Mutating a nanobody against a Sulfolobaceae transcriptional regulator

The starting design was a 125-residue nanobody that sat with all three CDR loops against its target, a putative transcriptional regulator from Sulfolobaceae.

Target: MLYKLDEVIENKGWDTRKKILELLQSKEMTAYEISKILELNYSTVKYHLELLERVGLVTVKKDKRNRYLYKANNNIKILNLIDK

Starting nanobody: EVQLVESGGGVVQPGGSLRLSCAASGFTFGTNVMYWYRQAAGIERELIADITATGSELYVDSVKGRFTISRDNSENTMYLQMNSLRAEDTGLYYCAKFRDGALMLVLLIDNYAYWGQGTLVTVSS

Residues are numbered sequentially along each chain, without an antibody numbering scheme. CDR1 and CDR2 gathered around the target helix carrying E50, E53 and R54, where nanobody D50 formed a salt bridge with the arginine. In CDR3, L103 and M104 lay against the end of that helix and the target's N-terminal segment. All structures and binding changes described here were computed, and none was measured in an experiment. Each variant was made from, and compared with, the best design up to that point, called the template.

The first variant, G30D in CDR1, was predicted to be tolerated, with binding about unchanged. The glycine had only grazed target Y68, whereas the aspartate formed a salt bridge with target K62. An exposed charge pair may gain little over contact with water. The template stayed as it was.

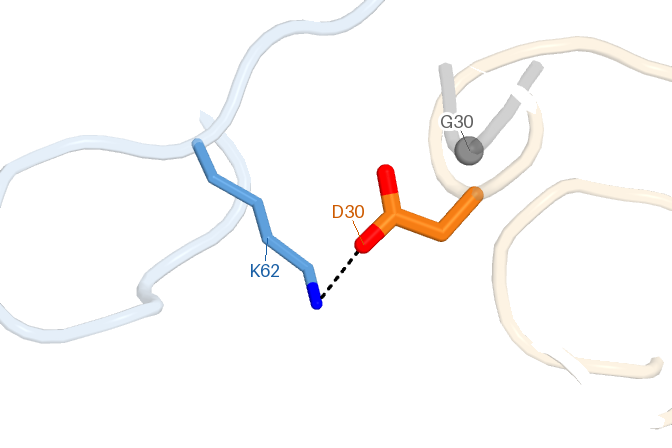
G30D beside target K62, with the old side chain in gray, the new one in orange and target residues in blue. In every panel, a dashed line is a polar contact in that particular model; the text follows the consensus of the predictions, so the two can differ.

D50K, in CDR2, was predicted to be severely damaging. The aspartate had rested against target R54 and paired with its charge, and with lysine there the nanobody could not be placed reliably. The likely reason is that an attraction became a repulsion between two positive side chains.

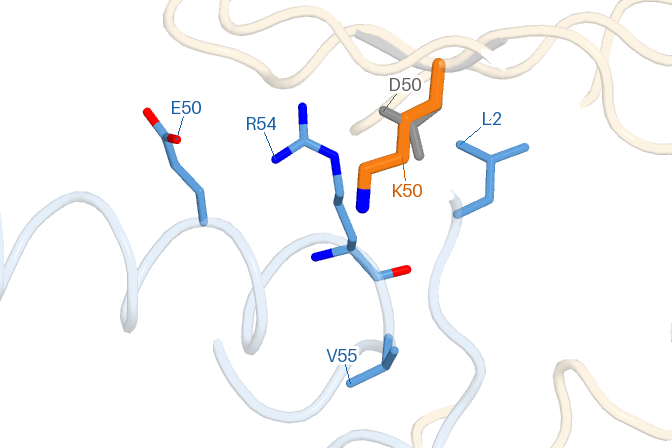
D50K laid onto the template's pose, with target L2, E50, R54 and V55.

S56Y was predicted to impair binding. This CDR2 serine had hydrogen bonded to target E50 and R54, and its backbone also bonded to R54. The variant's binding position was uncertain, but a bulky ring would plausibly struggle to reproduce the close polar contacts of a small hydroxyl side chain.

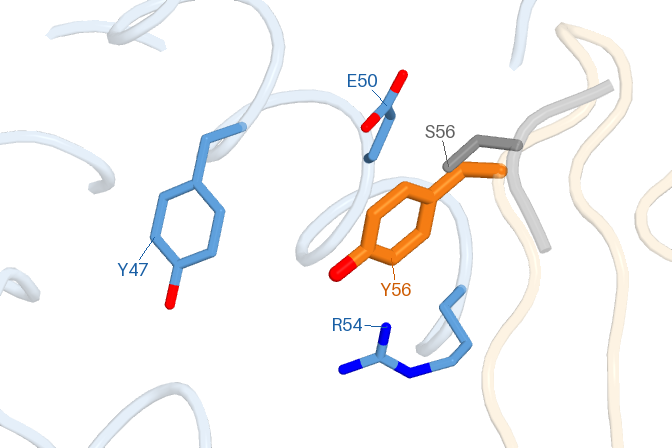
S56Y with target Y47, E50 and R54.

With the neighboring mutation E57P, predicted affinity increased. The glutamate had made only glancing contact with target R54, while the proline's backbone accepted a hydrogen bond from it. Nanobody T52 gained contact with target E50, although S56 lost its packing on E50 and its side-chain bond to R54, and Y59 lost a backbone bond to target M1. Proline restricts the backbone and may have held CDR2 in a suitable shape. This variant became the template.

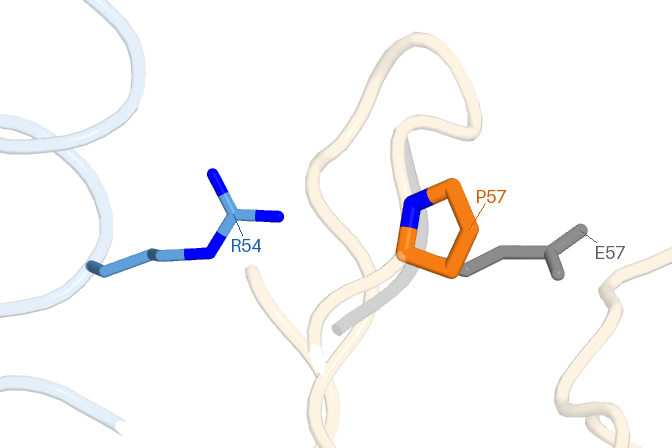
E57P next to target R54.

S56D+P57K was predicted to bind far worse. The original pair had hydrogen bonded to target E50 and R54, and no dependable arrangement emerged for the variant. Aspartate may have been repelled by E50, and lysine may have loosened the loop or been repelled by R54, but their effects could not be separated.

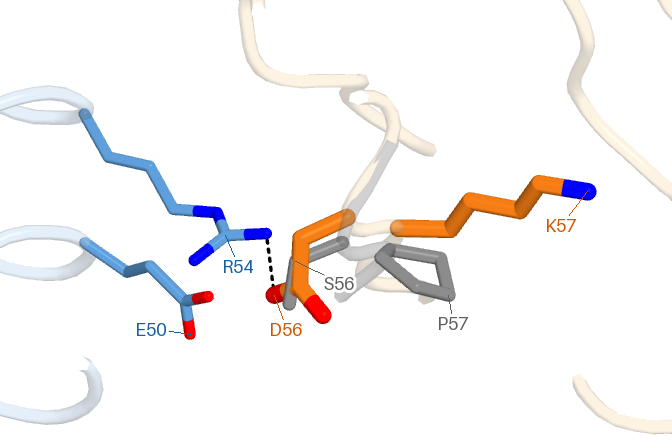
S56D+P57K with target E50 and R54.

Predicted affinity decreased sharply with V33N+T52R. Nanobody V33 had leaned on target E53, and T52 on target E50, E53 and R54. The modelled complex was too uncertain to show new contacts. Either added polarity at 33 or a long, charged side chain at 52 could have upset this close fit.

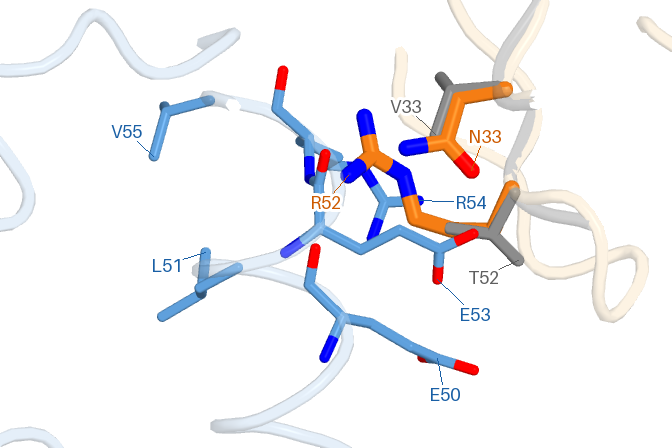
V33N+T52R laid onto the template's pose, with target E50, L51, E53, R54 and V55.

S56Y, now on the template containing P57, was predicted to be very harmful. The serine had still bonded to target E50 and, through its backbone, to R54, and tyrosine again left the docking unresolved. The position seemed to have little room for a ring, whichever residue followed it.

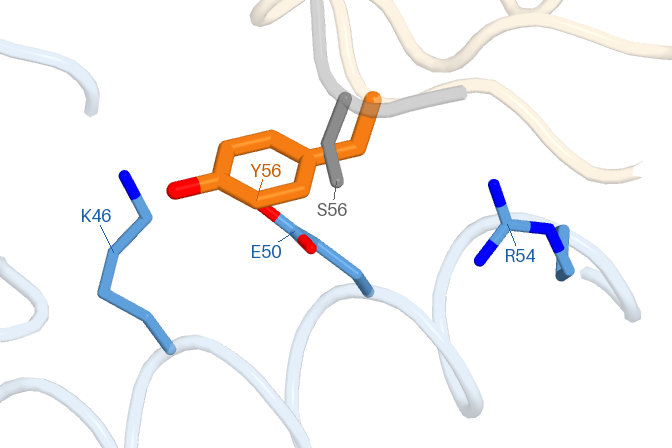
S56Y with target K46, E50 and R54.

Y35G, in CDR1, was predicted to bind worse. The tyrosine had hydrogen bonded to the backbone of target R54, which glycine could not reach. The nanobody shifted, and in CDR3, G101 lost its bond to target N75 while L103 came away from target G56 and L57. This suggests that the tyrosine helped set the angle of binding.

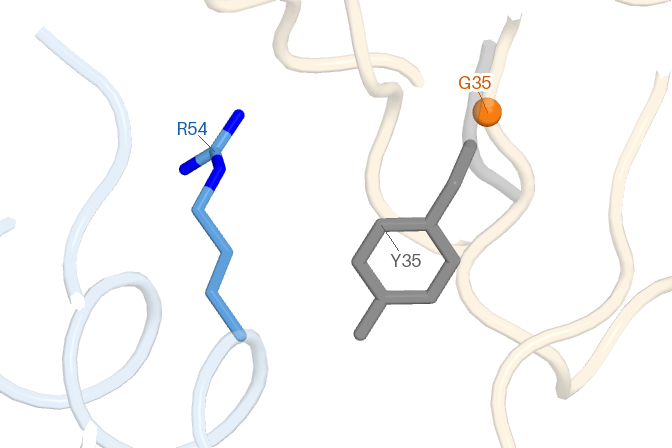
Y35G near target R54.

D50S+V106A was predicted to be damaging. Serine replaced the salt bridge to target R54 with a hydrogen bond, and alanine in CDR3 lost the valine's contact with target K4. Nanobody S56 regained contacts with target E50 and R54, evidently without making up the difference. Either mutation could have contributed.

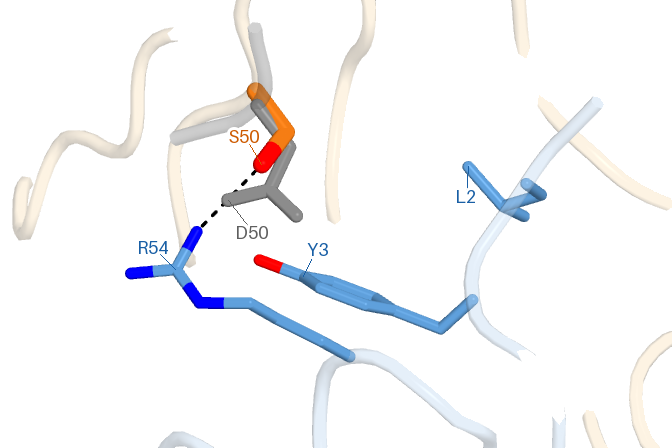
D50S from the double variant, with target L2, Y3 and R54.

T52R+L58I was predicted to impair binding greatly. Nanobody T52 had sat against the target helix, while L58 had spanned target L2, Y3 and R54. No trustworthy placement was found. Crowding by arginine and altered packing by the differently branched isoleucine were both possible causes.

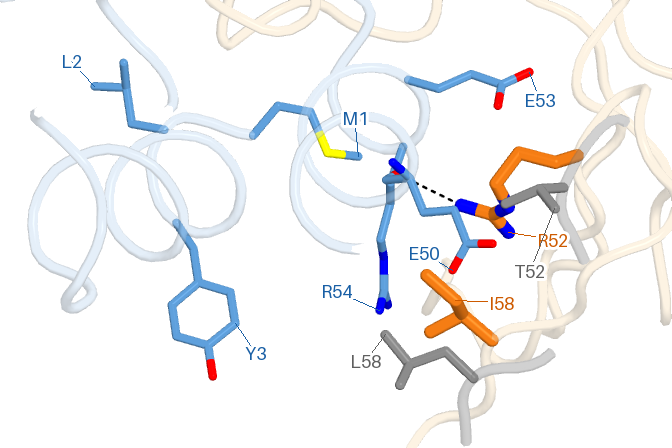
T52R+L58I with target M1, L2, Y3, E50, E53 and R54.

With D50S alone, predicted affinity decreased. The serine hydrogen bonded to target R54, and nanobody S56 added a bond to the same residue, but the salt bridge and the aspartate's packing were gone. Position 50 thus followed an order consistent with charge: negative aspartate was favored, neutral serine was worse, and positive lysine was far worse.

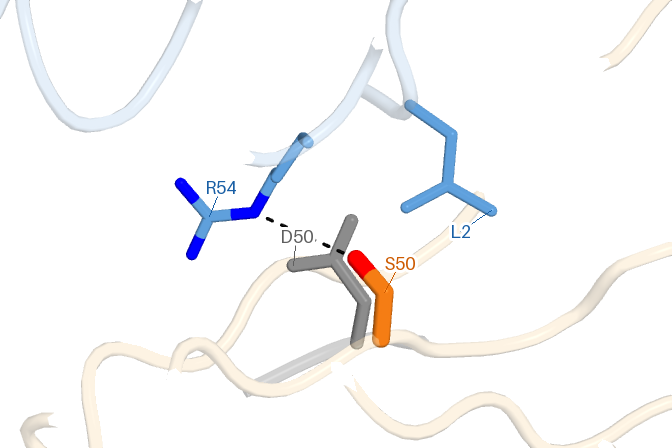
D50S with target L2 and R54.

V106P was predicted to be advantageous. Both valine and proline lay against target K4, so the contacts did not explain the gain. Proline may have stiffened CDR3 while keeping a small nonpolar surface against the lysine's hydrocarbon stem. The mutation joined E57P in the template.

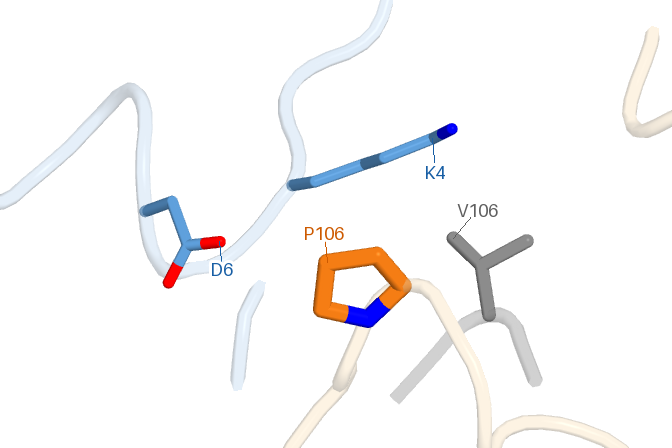
V106P with target K4 and D6.

T52R on its own was predicted to bind far worse. The threonine had nestled among target E50, E53 and R54, and arginine left no well-defined complex. Two glutamates might seem inviting to a positive residue, but the space was probably too tight and R54 too near. This mutation could have accounted for both earlier pairs containing it, though that does not clear V33N or L58I.

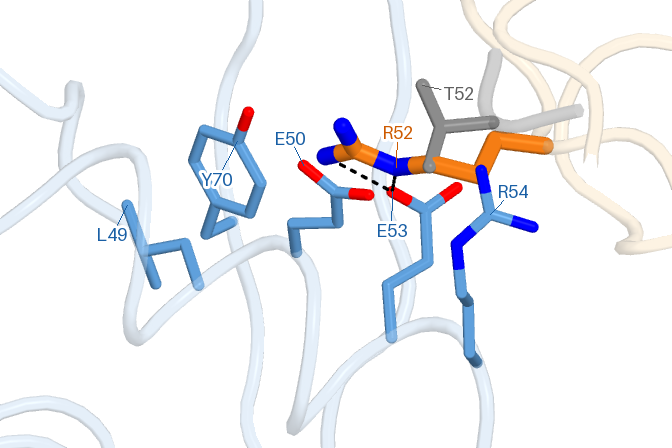
T52R with target L49, E50, E53, R54 and Y70.

G30D returned on the updated template and was predicted to be harmless, with no real gain. The salt bridge to target K62 formed again, and nanobody A53 picked up packing and a backbone hydrogen bond with target Y68. The added contacts did not translate into better predicted binding, and glycine was retained.

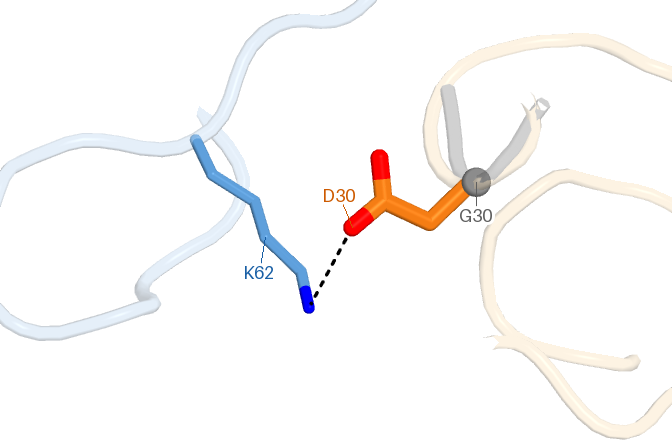
G30D on the updated template, with target K62.

V33S+A53G was predicted to be highly damaging. Both nanobody positions had met target E53, the valine through packing and the alanine through a backbone hydrogen bond. The variant's orientation was unclear. Serine offers less packing surface and glycine makes a loop more flexible, so either or both may have been responsible.

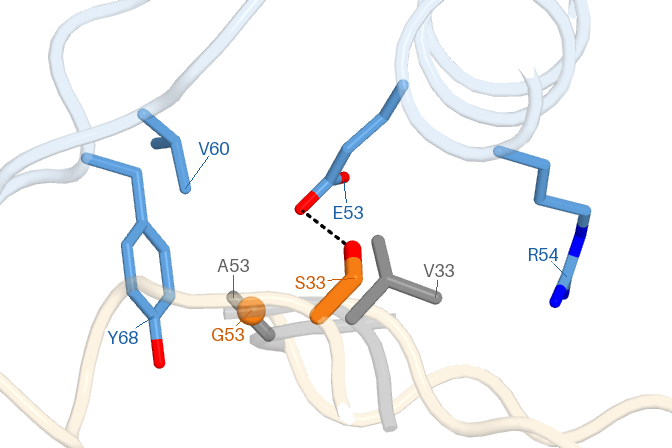
V33S+A53G with target E53, R54, V60 and Y68.

T52S was predicted to impair binding. Serine stayed against target E50 but lost the threonine's contacts with E53 and R54. The two side chains differ by a single methyl group. Together with the arginine result, this suggested a snug space that threonine filled without crowding.

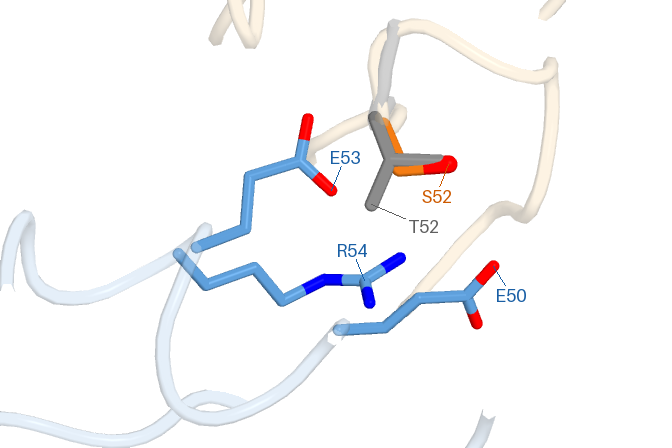
T52S with target E50, E53 and R54.

G101D, in CDR3, was predicted to be harmful. The glycine backbone had hydrogen bonded to target N73, whereas aspartate lost that bond and merely brushed target N75. Glycine can adopt backbone angles that other residues disfavor, which may have allowed the close approach to this target loop.

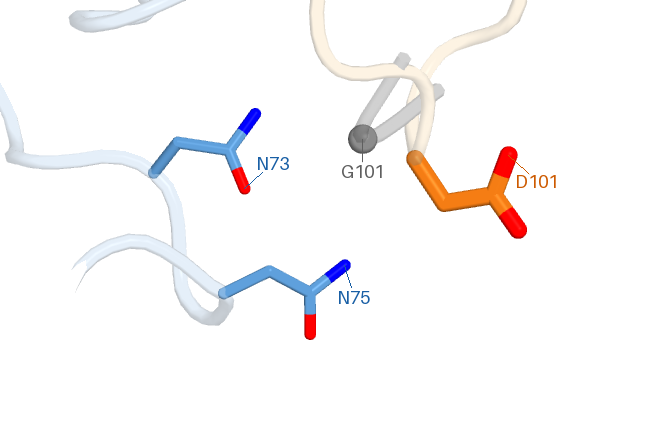
G101D with target N73 and N75.

F98L+I109S, also in CDR3, was predicted to improve binding. Neither original residue had consistently touched the target. The leucine made faint contact with target V55 and G56, the serine made no lasting contact, and nanobody P106 lost its packing against target K4. These changes did not explain the gain, and neither mutation could be credited alone. Both were carried into the template.

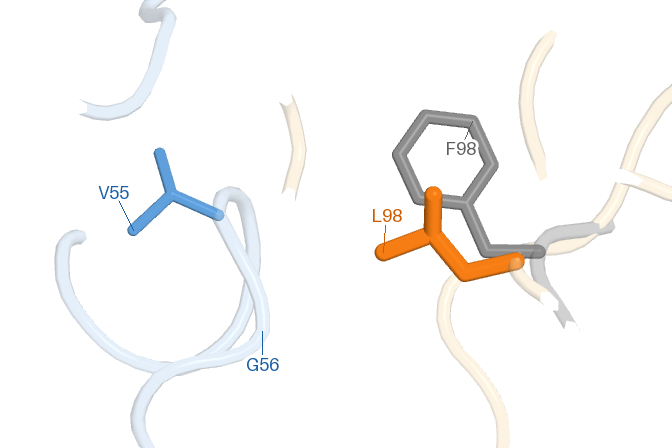
F98L from the double variant, with target V55 and G56.

T31L, in CDR1, left predicted affinity about the same. Leucine kept the threonine's contacts with target V60 and K61 and also reached Y68, while nanobody L58 gained contact with target L2. These target strands seemed to accept either a small polar or a larger nonpolar neighbor. The template kept its threonine.

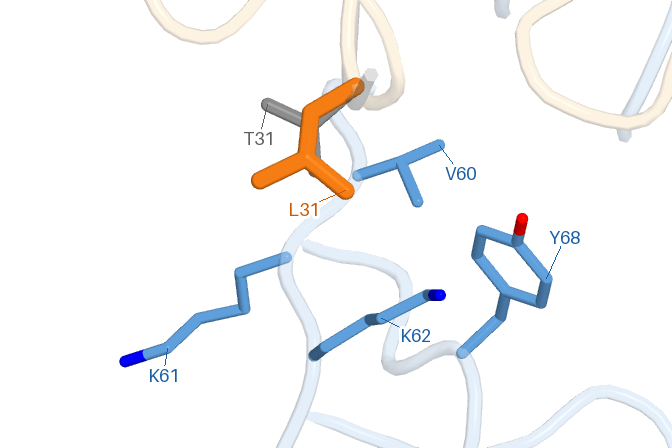
T31L with target V60, K61, K62 and Y68.

The best design overall was E57P+F98L+V106P+I109S. It was predicted to bind far better than the starting nanobody, with a confidently modelled interface.

Final nanobody: EVQLVESGGGVVQPGGSLRLSCAASGFTFGTNVMYWYRQAAGIERELIADITATGSPLYVDSVKGRFTISRDNSENTMYLQMNSLRAEDTGLYYCAKLRDGALMLPLLSDNYAYWGQGTLVTVSS

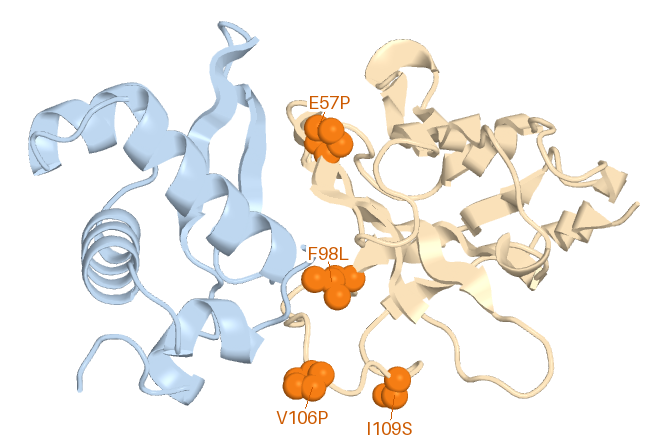
The final complex, with the target in pale blue, the nanobody in pale orange and the side chains that differ from the start as orange spheres.

The predictions favored a binder that closely surrounds target R54 and its helix neighbors E50 and E53. On the nanobody, that meant a negative aspartate at 50 to pair with the arginine, a compact threonine at 52 to fit against the helix, a small hydrogen-bonding serine at 56, and a tyrosine at 35 long enough to reach the target backbone. Nanobody V33, A53 and L58 completed this patch, although they were only mutated in pairs.

In CDR3, the predictions favored glycine at 101, whose backbone bonded to target N73 and N75. Nanobody L103 provided nonpolar contact with target L5, G56 and L57, and M104 made backbone bonds to target L5 and V55, but neither was varied. Prolines were preferred at nanobody positions 57 and 106, perhaps for loop shape, as was the L98 and S109 pair, while the extra contacts from positions 30 and 31 made little difference. The changes to avoid were removing or reversing the charge at 50, adding bulk at 52 or 56, trimming the side chains at 35 or 52, and placing aspartate at 101.